# Side-chain changes in a minibinder against PilT

The target was the bacterial type IV pili twitching motility protein PilT.

Target sequence: MQLSFVLQAVITQSLLPRIGGGRVPAVEVMVVTPAIRALIREDKVHQIYSAIQAGGKYGMQTMNMSLASLYLKRLITIEDAMRRSPDPNELSELIARQQMQAPARKGF

Starting minibinder sequence: SNMRIEVEITTKKGTRHYEADREEIEELKREARGEIPEEEEGEERRELLLPAVARKLQERIREEEEDLESLRIDVFLDDDDDDDQ

Here is the predicted structure of the unmutated complex.
């Protein structure tokens, strides 16, 4: 019997060169909640990205959030992060935000 | 409800697609359930299960594919909320 199947989750992974050798995954996770499904029906792409950013309890993250995390952990270069980013301007903003909010250590 | 999982794998040789078979899906579900808080039930548990299943599959593929470049996993459920309807 053919049933109507509805997309419920998407994981997208891209492997990037790791500083020091090897590779490391950048991962986007989207769970299609009722709220996100409504946004997809209405073709409201920017609101979908915001909903993913707010969906941490479901393990959701955008590609840019993952890339920013890897860069800030010094696992990938900024050049490789920007090359793989679907929106490099947003990635730059995320990195800047995270650096301003990070606990202070030796700032030099 | 029935789950369908489609996978797109890109390696140096190119991109291929496959669909996980039922046995693989049930094994992934079993493994993924261990990551979900025991007290969650209903739609919340189902919503947490989906990314956990996909993440377990991602881990397997990453271990099996030495030439992996990128990976996409799409998880689908049937349209019914309830197996009894």
């Amino acid at each position: 019997m053919q049933l109507s199947f509805v997309l419920q989750a998407v994981i997208t992974q891209s492997l990037l060169p790791r500083i020091g050798g090897g590779r490391v995954p950048a991962v986007e996770v989207m769970v299609v909640t009722p709220a996100i499904r409504a946004l997809i029906r209405e073709d409201k792409v920017h609101q979908i990205y915001s909903a993913i950013q707010a969906g941490g309890k479901y393990g959701m993250q955008t590609m840019n959030m993952s890339l920013a995390s890897l860069y800030l952990k010094r696992l990938i270069t900024i050049e490789d992060a920007m090359r793989r980013s679907p929106d490099p301007n947003e990635l730059s903003e995320l990195i800047a935000r995270q650096q301003m909010q990070a606990p202070a250590r030796k700032g030099f | 409800s029935n789950m369908r999982i489609e996978v797109e794998i890109t390696t140096k040789k190119g991109t291929r697609h496959y669909e996980a078979d039922r046995e693989e899906i049930e094994e992934l579900k079993r493994e993924a359930r261990g990551e979900i808080p025991e007290e969650e039930e209903g739609e919340e548990r189902r919503e947490l299960l989906l990314p956990a299943v996909a993440r377990k599959l991602q881990e397997r593929i990453r271990e099996e594919e030495e030439d992996l470049e990128s990976l996409r996993i799409d998880v689908f459920l049937d349209d019914d909320d309830d197996d009894d309807q």

All structures and outcomes described here were computed, and none was confirmed by experiment.

## Round 1: valine 75 to tryptophan

Changing the binder's valine 75 to tryptophan was predicted to be unfavorable for binding. Val75, in the third strand, had formed backbone hydrogen bonds with the target's Gln8 and Ala9. The variant could not be placed reliably on the target, perhaps because the bulky indole obstructed this strand pairing.

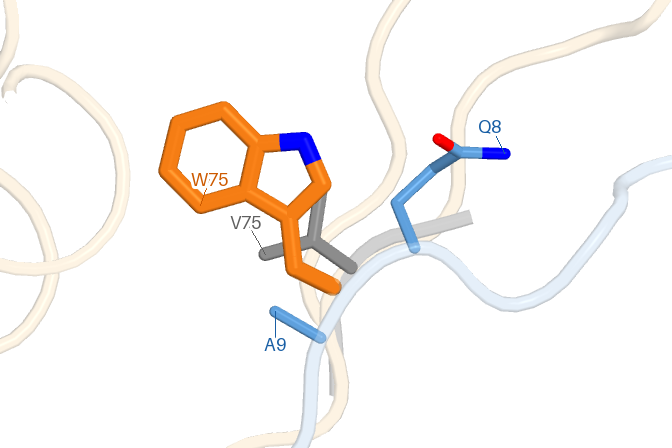
Valine 75 to tryptophan near the target's Gln8 and Ala9, with the old side chain gray, the new one orange and target residues blue. Dashes in these pictures mark polar contacts in a single prediction; the discussion ignores those that don't recur across predictions.

## Round 2: isoleucine 73 to asparagine

In the isoleucine 73 to asparagine variant, the modelled interaction was greatly weakened. Ile73, on the same binder strand, had paired through its backbone with the target's Ile11, but the variant had no dependable bound arrangement. A polar amide probably suited this hydrophobic neighbor poorly.

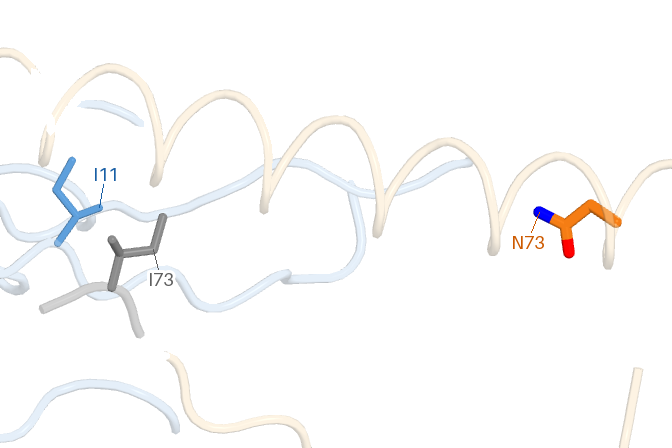
Isoleucine 73 to asparagine, overlaid on the earlier pose beside the target's Ile11.

## Round 3: leucine 77 to asparagine

For the binder carrying leucine 77 to asparagine, predicted association was on par with the current lead, still the starting design. Both residues made backbone hydrogen bonds with the target's Val6 and packed against its Gln8, suggesting that this third-strand site tolerated polarity. The binder's Asn2 and Asp78 lost contact with the target's Phe5 and Leu3, respectively. The change was not kept.

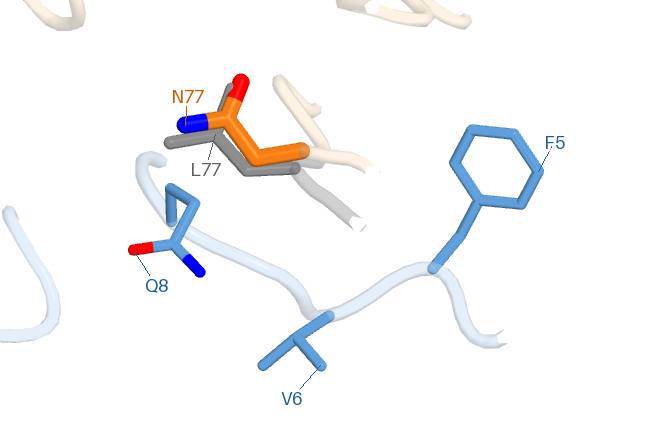
Leucine 77 to asparagine with the target's Phe5, Val6 and Gln8.

## Round 4: isoleucine 73 to valine

Changing isoleucine 73 to valine was favorable for predicted binding, and this variant became the current lead. The backbone pairing with the target's Ile11 remained, while Gln58, in the binder's second helix, newly packed against Ile11 and hydrogen-bonded to its backbone. Valine, also hydrophobic and beta-branched but one carbon smaller, may have let the helix settle closer.

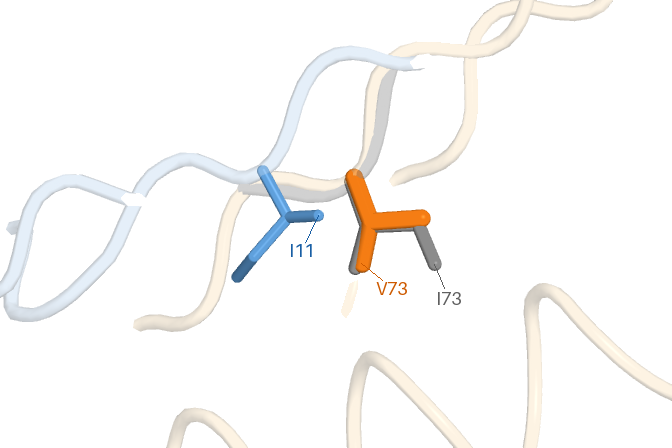
Isoleucine 73 to valine beside the target's Ile11.

## Round 5: leucine 48 to valine and leucine 50 to asparagine

With leucine 48 changed to valine and leucine 50 to asparagine, both in the second helix, the computed interaction was greatly strengthened. Leu48 had only grazed the target's Lys57 and Tyr58, and Val48 made no lasting contact. Asn50 packed against the target's Gln8 as leucine had, perhaps offering a better polar match. Elsewhere, the binder's Asp74 gained packing against the target's Val10, and its Asn2 left the target's Phe5.

These modest shifts did not explain so large a gain, and neither change could be credited alone. Both entered the current lead.

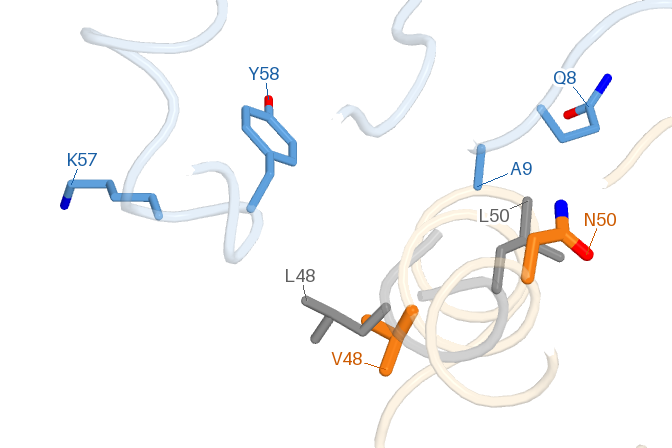
Leucine 48 to valine and leucine 50 to asparagine with the target's Gln8, Ala9, Lys57 and Tyr58.

## Round 6: valine 73 to isoleucine

For the binder carrying valine 73 to isoleucine, predicted association was strongly disfavored relative to the current lead. Backbone pairing with the target's Ile11 survived, but the binder's Gln58 lost its hold on that residue, and its Arg62 lost a hydrogen bond to the target's Gln13. This reversal supported the inference that the extra carbon held the helix away, and Val73 stayed.

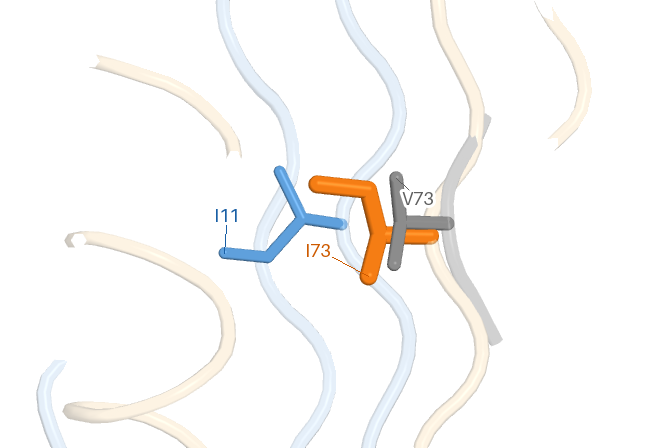
Valine 73 to isoleucine beside the target's Ile11.

## Round 7: leucine 71 to glutamine

Changing leucine 71 to glutamine was predicted to be favorable for binding. Leu71, in the binder's third strand, had engaged the target's Gln13 only through the backbone. Gln71 preserved that pairing and added side-chain hydrogen bonding and packing with Gln13, plausibly because an amide can both donate and accept hydrogen bonds. The change was carried forward.

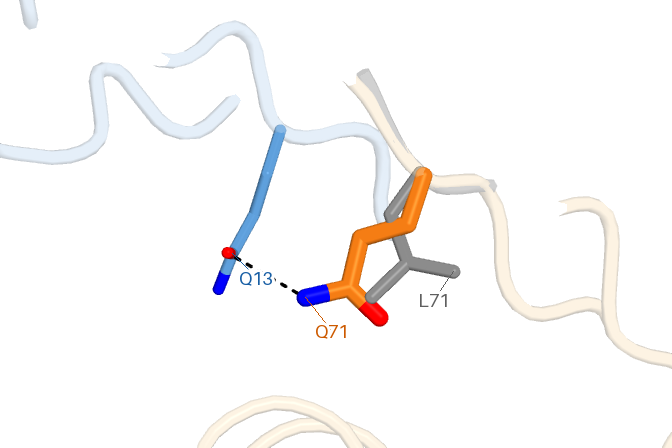
Leucine 71 to glutamine beside the target's Gln13.

## Round 8: glutamine 71 to lysine

In the glutamine 71 to lysine variant, the modelled interaction was sharply weakened. Where Gln71 had gripped the target's Gln13, the lysine variant gave no trustworthy complex. Since even leucine had supported docking, the added charge or length seemed a likelier cause than loss of the amide alone. Gln71 was retained.

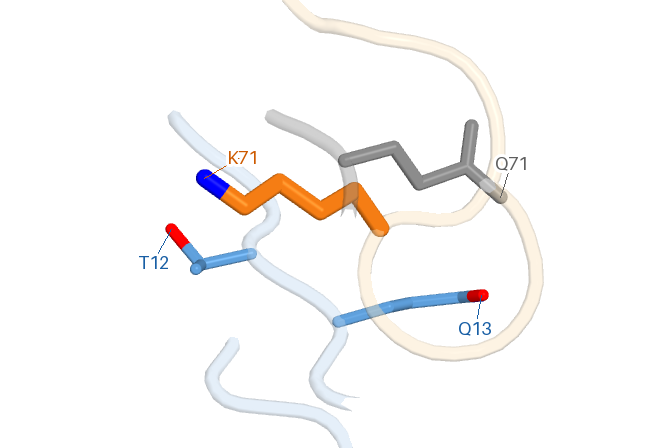
Glutamine 71 to lysine, overlaid on the earlier pose near the target's Thr12 and Gln13.

## Round 9: valine 73 to tyrosine

With valine 73 changed to tyrosine, predicted association fell far below that of the current lead. Val73 had paired with the target's Ile11, whereas the variant's placement was uncertain. A site that preferred valine to isoleucine probably had no room for an aromatic ring.

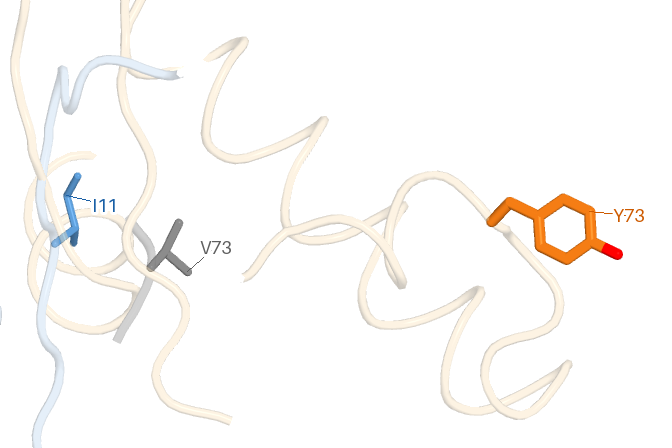
Valine 73 to tyrosine, overlaid on the earlier pose beside the target's Ile11.

## Round 10: aspartate 78 to alanine

Changing aspartate 78 to alanine was highly unfavorable for predicted binding. Asp78, at the end of the binder's third strand, had packed against the target's Phe5, and the variant did not dock convincingly. That packing alone hardly explained the size of the loss. Aspartate was kept.

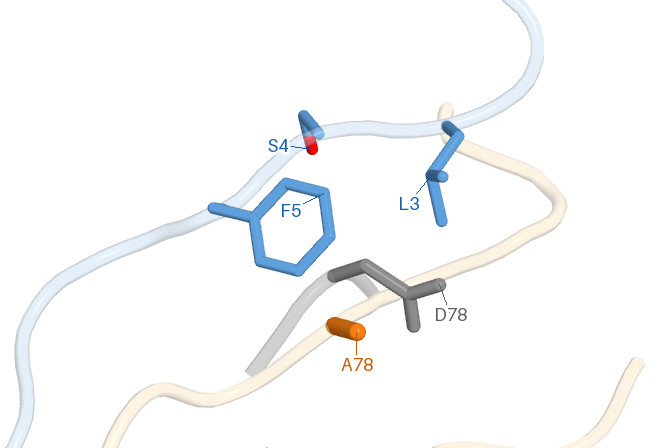
Aspartate 78 to alanine near the target's Leu3, Ser4 and Phe5.

## Round 11: leucine 77 to alanine

In the leucine 77 to alanine variant, the computed interaction was much weaker. Leu77 had paired with the target's Val6 and rested against its Gln8, but with alanine no reliable complex emerged. Because asparagine had been tolerated, the site appeared to need some bulk more than hydrophobicity. The change was discarded.

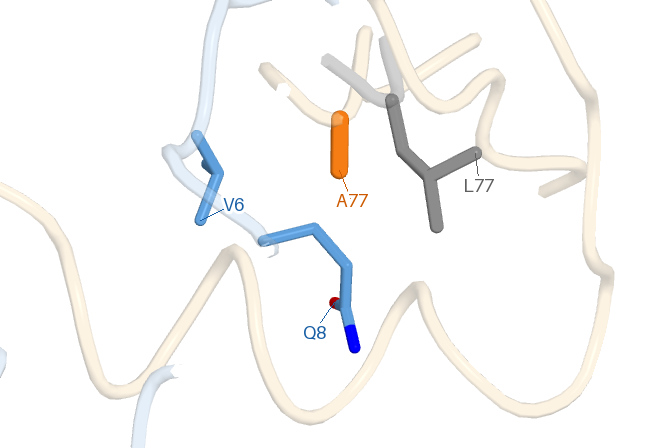
Leucine 77 to alanine with the target's Val6 and Gln8.

## Round 12: glutamate 23 to alanine and proline 51 to arginine

For the binder carrying glutamate 23 to alanine and proline 51 to arginine, predicted association was favored over the current lead, which it replaced. Position 23, in the first helix, made no sustained target contact in either form. Arg51, in the second helix, packed against the target's Val31 as proline had, while the binder's Glu47 stopped packing against the target's Tyr58.

Removing proline may have steadied the helix, but the contacts did not account for the gain, and the changes were not tested separately.

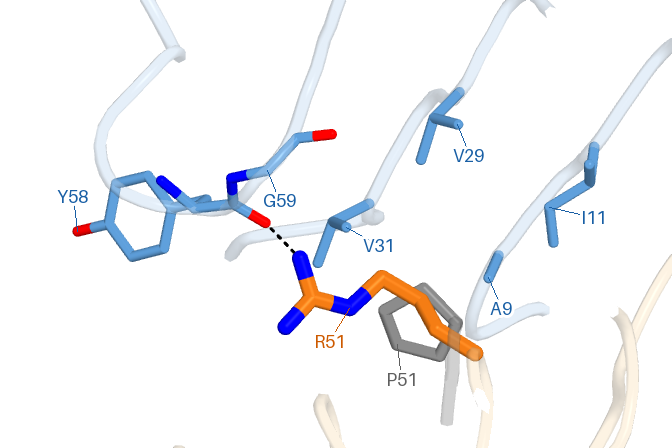
Proline 51 to arginine among the target's Ala9, Ile11, Val29, Val31, Tyr58 and Gly59.

## Round 13: aspartate 79 to proline

Changing aspartate 79 to proline was predicted to be neutral for binding. Asp79, in the loop after the binder's third strand, had made backbone and side-chain hydrogen bonds with the target's Ser4. Proline, which lacks a backbone amide hydrogen, instead packed against the target's Phe5 and Val6. The exchange apparently balanced out, and Asp79 stayed.

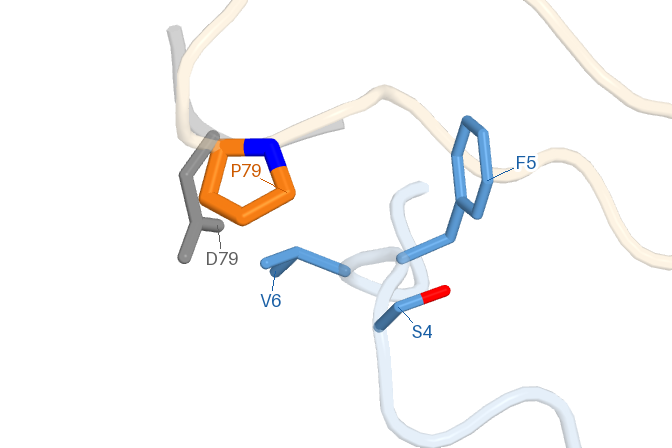
Aspartate 79 to proline with the target's Ser4, Phe5 and Val6.

## Round 14: phenylalanine 76 to glutamate and aspartate 79 to proline

With phenylalanine 76 changed to glutamate and aspartate 79 to proline, the modelled interaction was greatly weakened. The binder's Phe76 had covered the target's Phe5, Val6 and Leu7, whereas Glu76 packed only against Gln8. Pro79 again traded hydrogen bonds for packing. The binder's Asn50 and Asp74 gained hydrogen bonds, but its Arg4, Gln71 and Asp74 lost packing against the target's Phe5, Gln13 and Leu7, respectively.

Since Pro79 alone had been neutral, replacing the ring with a charge at this hydrophobic patch was the likely cause. Neither change was kept.

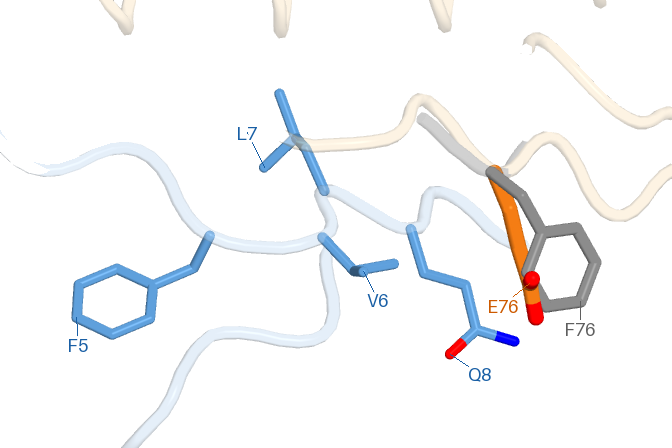
Phenylalanine 76 to glutamate with the target's Phe5, Val6, Leu7 and Gln8.

## Round 15: leucine 77 to threonine

For the binder carrying leucine 77 to threonine, predicted association matched the current lead. Thr77 kept leucine's contacts with the target's Val6 and Gln8 and added a hydrogen bond to Gln8. The binder's Asp79, however, lost its hydrogen bonds to the target's Ser4, possibly offsetting the gain. Leu77 remained.

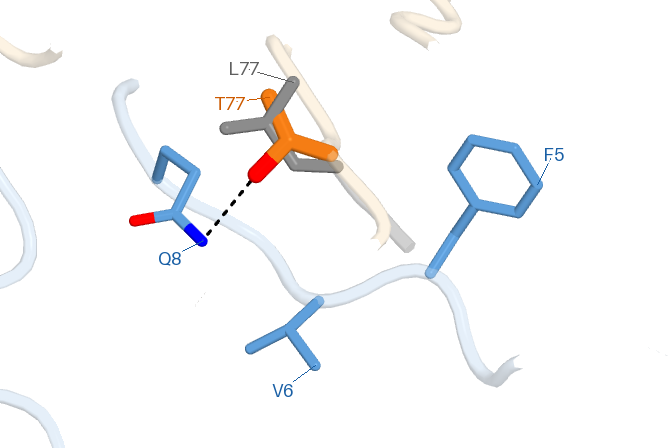
Leucine 77 to threonine with the target's Phe5, Val6 and Gln8.

## Round 16: alanine 54 to serine and phenylalanine 76 to asparagine

Changing alanine 54 to serine and phenylalanine 76 to asparagine was strongly unfavorable for predicted binding. Ala54, in the binder's second helix, had packed against the target's Ile11, and Phe76 against its Phe5, Val6 and Leu7. The variant had no credible docked position. Both changes brought polar groups to hydrophobic surfaces, so either could have contributed, and both were dropped.

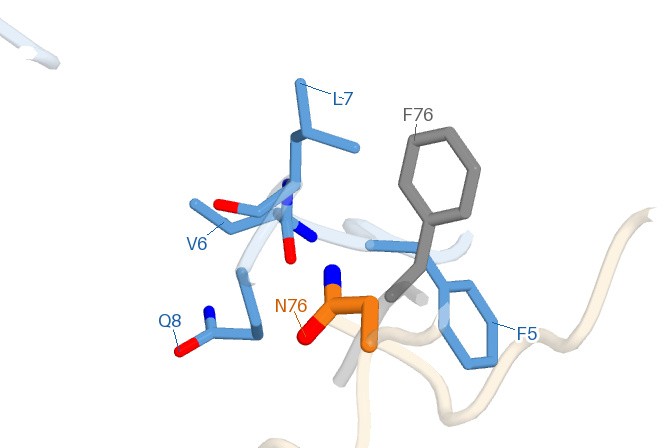
Phenylalanine 76 to asparagine, overlaid on the earlier pose near the target's Phe5, Val6, Leu7 and Gln8.

## Round 17: alanine 54 to tryptophan and leucine 77 to methionine

In the variant combining alanine 54 to tryptophan with leucine 77 to methionine, the computed interaction was weakened. Trp54 still packed against the target's Ile11, and Met77 preserved the contacts with its Val6 and Gln8, but the binder's Glu47 lost the target's Val31. The indole may have displaced the helix, although its effect could not be separated from methionine's. The current lead stood.

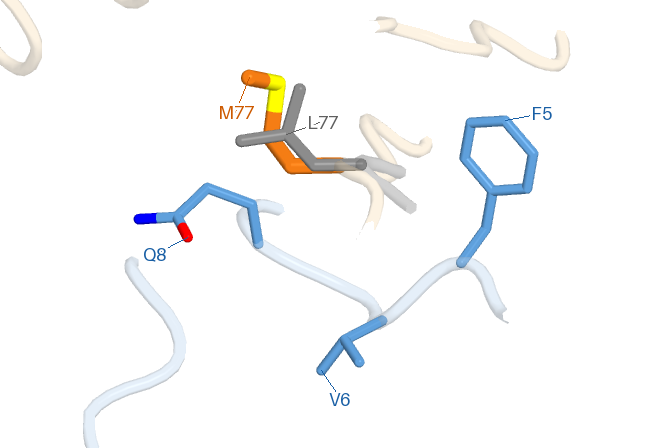
Leucine 77 to methionine with the target's Phe5, Val6 and Gln8.

## The resulting design

The best design came from round 12 and carried Ala23, Val48, Asn50, Arg51, Gln71 and Val73. Its interface was modelled with confidence, and its predicted binding was far better than that of the starting design.

Final sequence: SNMRIEVEITTKKGTRHYEADRAEIEELKREARGEIPEEEEGEERREVLNRAVARKLQERIREEEEDLESQRVDVFLDDDDDDDQ

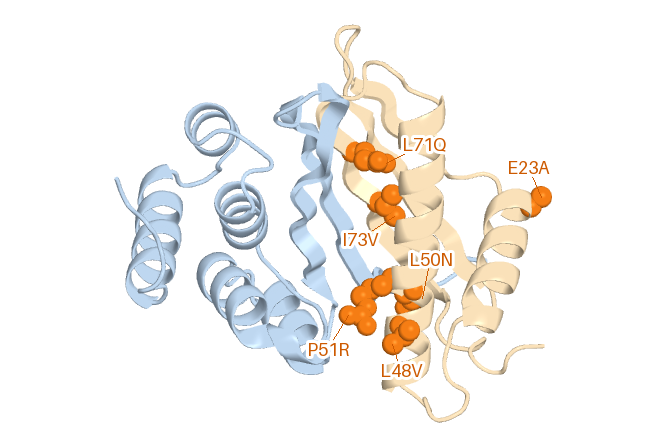
The whole final complex, with the target pale blue, the binder pale orange and side chains that differ from the start as orange spheres.

## What the predictions favored against PilT

The predictions favored a binder segment, residues 69 to 79, pairing backbone to backbone with the target from Leu15 to Ser4. Alongside it, the binder's second helix reached the target's Ile11, Gln13 and Leu15 through Gln58 and Arg62, and its Val31 through Glu47 and Arg51.

On the binder strand, they favored glutamine at 71 to engage the target's Gln13, compact valines at 73 and 75, phenylalanine at 76 over the target's hydrophobic patch, and aspartate at 78. Position 77 accepted leucine, asparagine or threonine, and position 79 aspartate or proline. In the helix, Val48, Asn50 and Arg51 were supported, and Ala54 was preferred, only through paired changes.

They disfavored larger residues at 73 or 75, asparagine at 73, lysine at 71, alanine at 77 or 78 and, most likely, a polar replacement for Phe76.